Side-chain changes in a minibinder against a rice ubiquitin-like protease domain

The binder covered a largely hydrophobic surface formed by helices, strands and neighbouring loops, with acidic side chains among the nonpolar ones. This surface belongs to a ubiquitin-like protease family profile domain-containing protein from Oryza. All structures and binding outcomes here were computed, not measured.

Target sequence: MGASIAYVNPMMVCETTHTVRISENSTVLKNKIDEEKKDYVECLHKRKMAEVANYLAHSMLSHSDKRVIMVPYHFGNHYILFLVYPTDQTVVVLDPADYDKQAYMEFLCLLNLAHGRYRKLGGFGKNPNRDKLYIRGRWPLPSIPYNAIRFDQKTLINLCMDLCQFIRCDICNHLGEFHDPHSELATDPKFKNLRVWEREHAMV

Starting binder, 76 residues: GRRERFREYRERLKDPSLSREEKIEILVEMIIEVYGDVSREAARSILEALFDASGEQVVEVLYPMLYAFLKRKEKS

The two are predicted to dock like this:
């Protein structure tokens, strides 16, 4: 199927893939003094950020024939859908819950790091003098009366959640109803490194 | 039934002569049938933002999602 949209696997790109959780590192940390713990956590955090940014950059390169990459981003019990346009150098943030931008600020930084790497690796961007993505911030918060906004915001959150989970469970999942084992993503050599990265990290 | 109507919507959505506004109205009807308790204005605003952001190709993911959810809702 010649789809015009690419998808990033949400298992590879979510809050937990680029942040450090103490519970996941308790064995290494238990015999360290506070200064050593801080240094270890900072070093690990930078490594995880670099790994996710590198994965995103290669996803952008591999999908250069697609106009938009959908990135379902999971954090807490919520999804935000990011629409990434590598050649237009633009990211659209679809956040129906209108979370404080601080909740996903680090991920926006990661997208910029990924764009920088995409460009260094030869990725095309239509404004050669710009090294950052244009962030078009807004899930539409239409001018709706307060009561309608509260009612429709729950529906907006459910729709966004459903779309992100559909991408995760039905498209990106190897056993999903809409997964195409004969797609370019599954078969084309240009995606081989992405498939290896996904197997190495999704199994952890 | 509703599944048959959704299949008719698919054929209309494939028609290149169908306007953006007509495509959005079809998807609004599908959202209302799947989710029920949603205002048309809110659904339309969401879809207009999605079309502005991703272009009309967003239908490629929205239609199969809404059809799949209709089927799952009818089974339960």

In the starting model, the binder's fourth helix laid V61 and M65 against target L163 and F166. Its third helix reached target Y85, P140 and L156, while Y35 in its second helix hydrogen-bonded to target D162. Each variant was made from the current lead, initially this design, and compared with it.

I46V shortened a third-helix residue that rested on target L156. Predicted binding was essentially unchanged, and the change was not kept. Valine still met L156 and also touched target L159, suggesting that either branched side chain fitted.

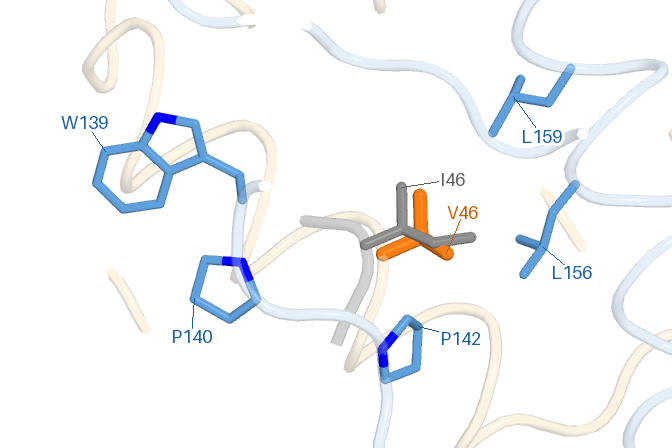
I46V near target W139, P140, P142, L156 and L159, with the old side chain gray, the new one orange and target residues blue. Throughout, dashed lines are the polar contacts of just the one model drawn; the discussion ignores those that don't recur across predictions.

S54Y replaced a third-helix serine that grazed target L83 and Y85. The variant ranked worse. It could not be placed reliably on the target, but a plausible explanation is that the ring needed more room than this site offered.

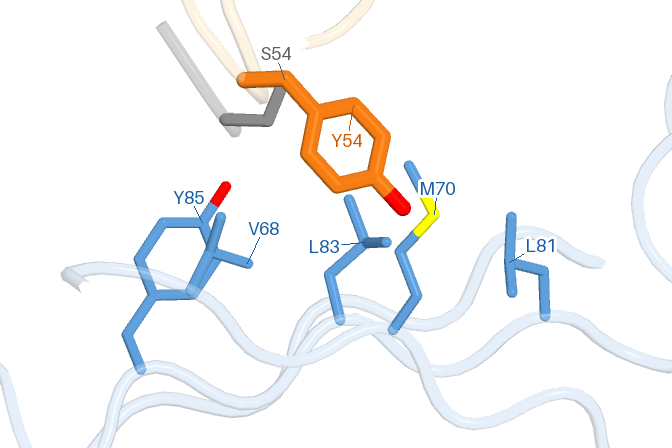
S54Y with target V68, M70, L81, L83 and Y85.

S39A/M65Q altered a loop serine with no stable target contact and the methionine lying against target D162, L163 and F166. The pair was predicted to impair binding, and its placement was uncertain. A polar amide may have suited that mostly nonpolar patch poorly, although neither change was tested alone.

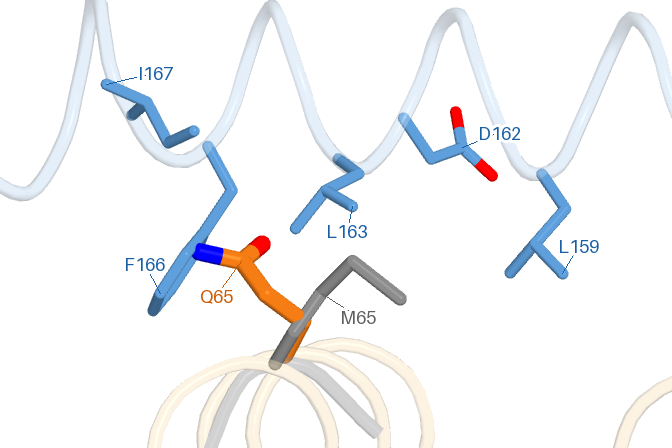
M65Q, laid onto the earlier design's pose, with target L159, D162, L163, F166 and I167.

R72H replaced the fourth-helix arginine that formed salt bridges with target D170 and E177. Predicted binding was weaker. No dependable arrangement emerged, but histidine, being shorter and mostly uncharged, probably could not sustain those pairings.

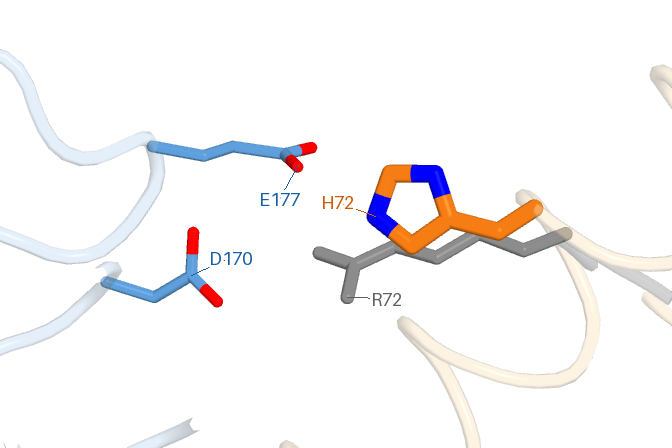
R72H with target D170 and E177.

D52Q exchanged a third-helix aspartate, which made no lasting target contact, for a longer, neutral residue. It ranked about level with the current lead and was set aside. Glutamine brushed target L141 and binder A49 gained contact with target W139, apparently to little net effect.

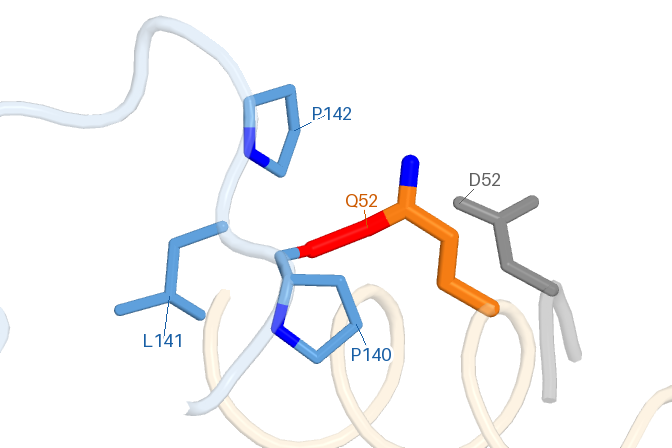
D52Q beside target P140, L141 and P142.

E60K reversed the charge of a fourth-helix glutamate that hydrogen-bonded to the side chain and backbone of target S4. The variant was inferior by the score. With no trustworthy model of the complex, the cause remained open, though a long, positive side chain may fit poorly here.

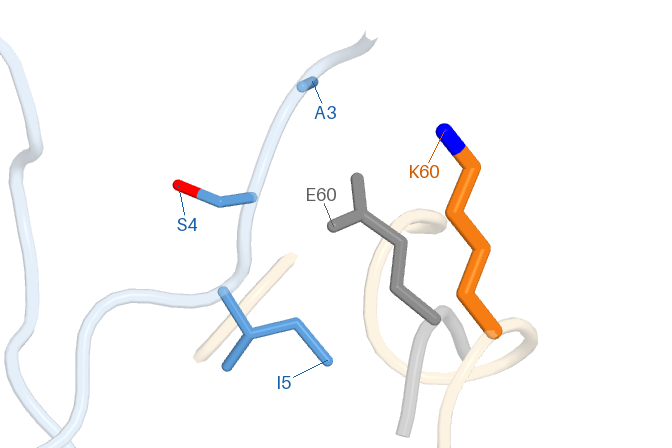
E60K with target A3, S4 and I5.

S39Y/E60D put a ring at the non-contacting loop position and shortened the glutamate bonded to target S4. Together they were expected to reduce affinity. The binder's position was unresolved, so contacts could not show which change was responsible.

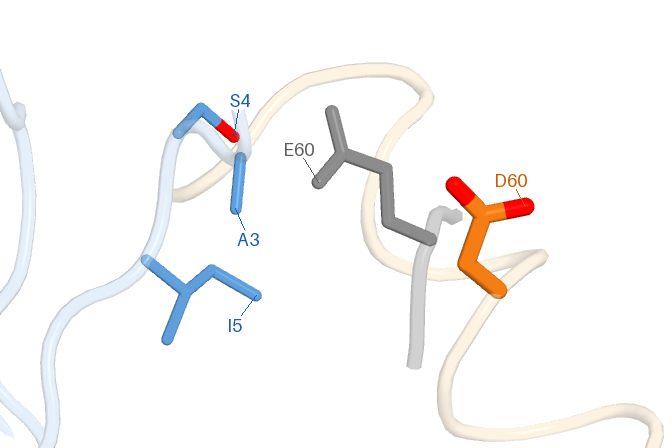
E60D with target A3, S4 and I5.

A53I enlarged a third-helix residue whose backbone hydrogen-bonded to target Y85. Predicted binding stayed about the same, so alanine remained. Isoleucine preserved the bond and reached target V92 and L94, which suggested that extra bulk was tolerated here without being useful.

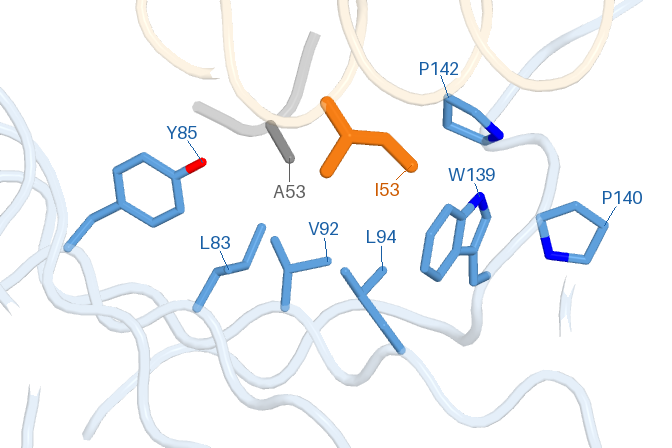
A53I among target L83, Y85, V92, L94, W139, P140 and P142.

G55D added an acidic side chain in the loop between the third and fourth helices, where glycine had no persistent target contact. It ranked worse and gave no reliable bound structure. Contacts did not explain this; the turn may depend on backbone angles that glycine adopts most easily.

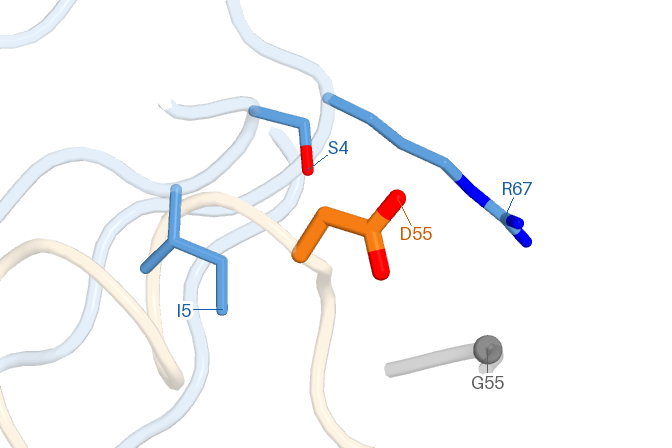
G55D, overlaid on the earlier design's pose, with target S4, I5 and R67.

S39R/M65I made the loop serine positive and replaced the methionine on target D162, L163 and F166 with a branched residue. Binding was predicted to be weaker, and the docking was uncertain. Methionine's flexible reach may matter beyond its hydrophobicity, but the loop change could also have contributed.

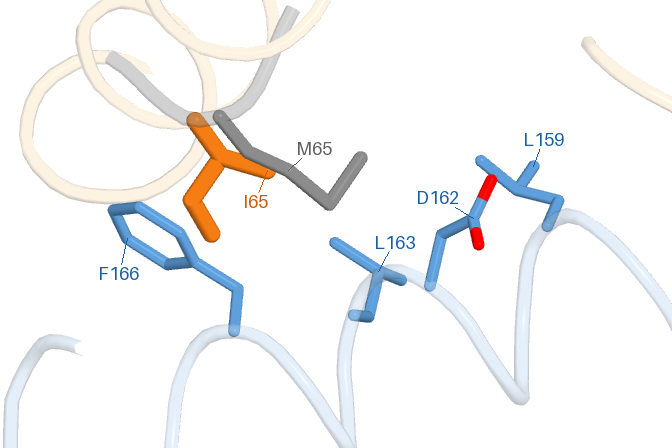
M65I with target L159, D162, L163 and F166.

F69L swapped a fourth-helix ring lying against target D162 for a smaller aliphatic side chain. This variant ranked far better and became the current lead. Leucine still touched D162, and binder A68 now met target F166. Removing the ring may have let the helix settle more snugly.

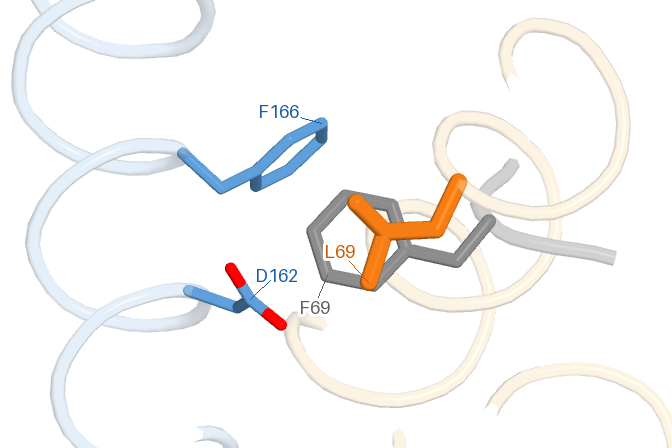
F69L with target D162 and F166.

V58N, made with L69 in place, put an amide where a fourth-helix valine lightly touched target I5 and M70. It was predicted to impair binding severely. Asparagine kept only a glancing contact with I5, although binder S54 gained a backbone hydrogen bond to target Y85. Valine probably filled a nonpolar space where an amide lacked partners.

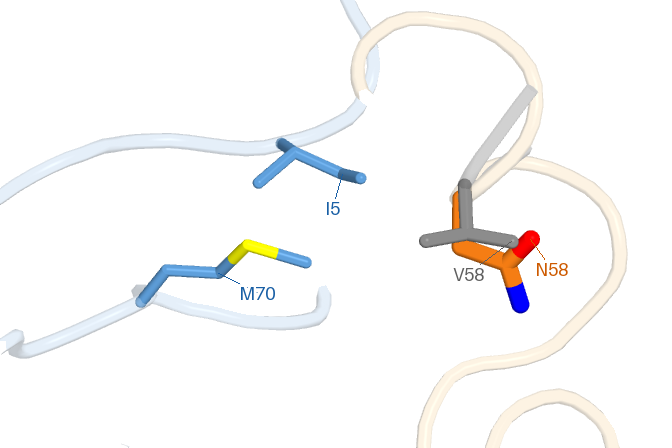
V58N beside target I5 and M70.

S54A/E60N removed the hydroxyl of a serine then skimming target V68, M70, L83 and Y85, and replaced the glutamate bonded to target S4. The pair was expected to enhance affinity, and both changes were carried forward. Alanine kept those light contacts and added target I5, while asparagine had no consistent partner. Alanine plausibly suited the hydrophobic strands better than serine or bulky tyrosine, but the credit could not be divided. The bond to S4 was dispensable in this combination, so its loss alone may not explain the earlier results at position 60.

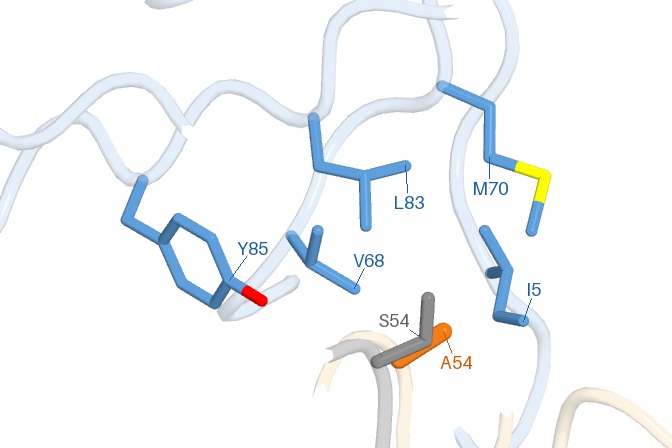
S54A with target I5, V68, M70, L83 and Y85.

E48S/A68S replaced a third-helix glutamate with no regular target contact and the fourth-helix alanine seated on target F166 and F178. Predicted binding was far weaker. S68 retained only F178, and S48 remained unengaged. Binder Y35 lost target N158, and binder Y67 lost target F178 while binder P64 gained it. A hydroxyl against the aromatic rings may have shifted the interface, or either serine may have destabilized its helix.

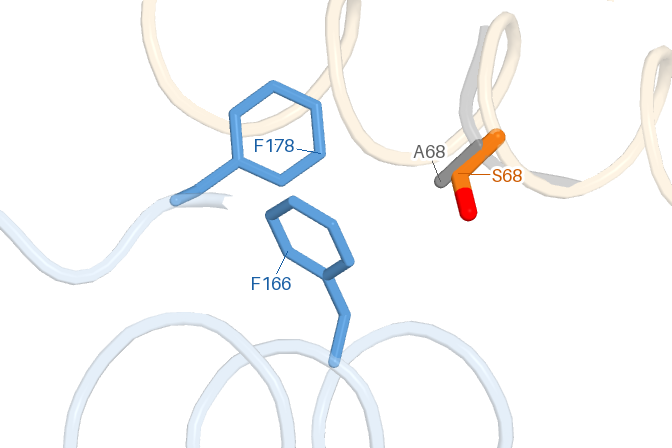
A68S with target F166 and F178.

L66F enlarged a fourth-helix leucine that had no sustained contact with the target. The variant was superior by the score and became the current lead. Phenylalanine reached target L159, probably filling space that leucine left open. Farther along the helix, binder K71 gained contact with target F178, and binder K75 formed a salt bridge with target E177.

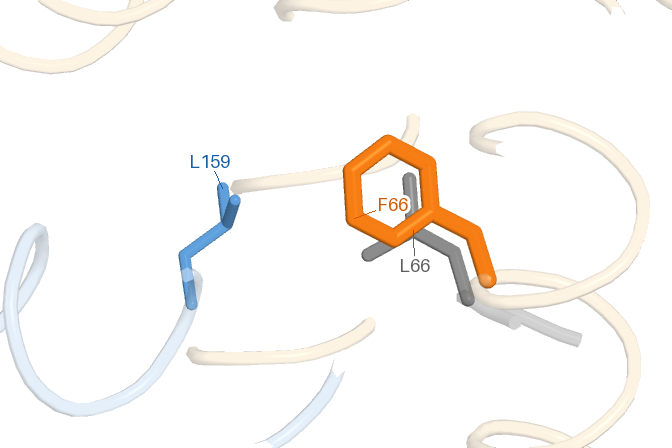
L66F beside target L159.

The best design overall carried S54A/E60N/L66F/F69L. It ranked far better than the start, and its interface was predicted with confidence.

Final sequence: GRRERFREYRERLKDPSLSREEKIEILVEMIIEVYGDVSREAARSILEALFDAAGEQVVNVLYPMFYALLKRKEKS

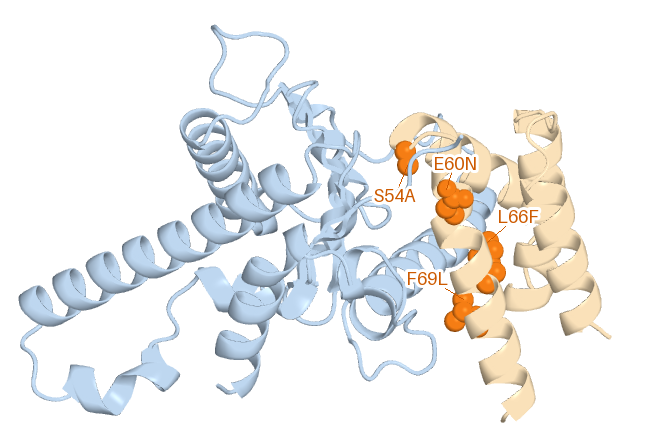
The final complex, with the target pale blue, the binder pale orange and side chains that differ from the start as orange spheres.

The predictions favored a closely fitted, nonpolar face on the binder's fourth helix: V58 on target I5, V61 and M65 on target L163 and F166, and a small A68 on target F166 and F178. Size preferences were local, with leucine preferred over phenylalanine at 69 and the reverse at 66. Around this core, the best model paired binder R72 and K75 with target D170 and E177, respectively, and kept hydrogen bonds from binder Y35 to target D162 and from the binder's A53 backbone to target Y85. Alanine at 54 and asparagine at 60 were favored as a pair, while the changes at 46, 52 and 53 made little difference.

The predictions argued against a large ring at binder position 54, aspartate in place of G55, a polar amide at 58, lysine at 60 and histidine at 72. They also supported keeping M65 and A68, though less firmly, because those residues were only changed alongside others.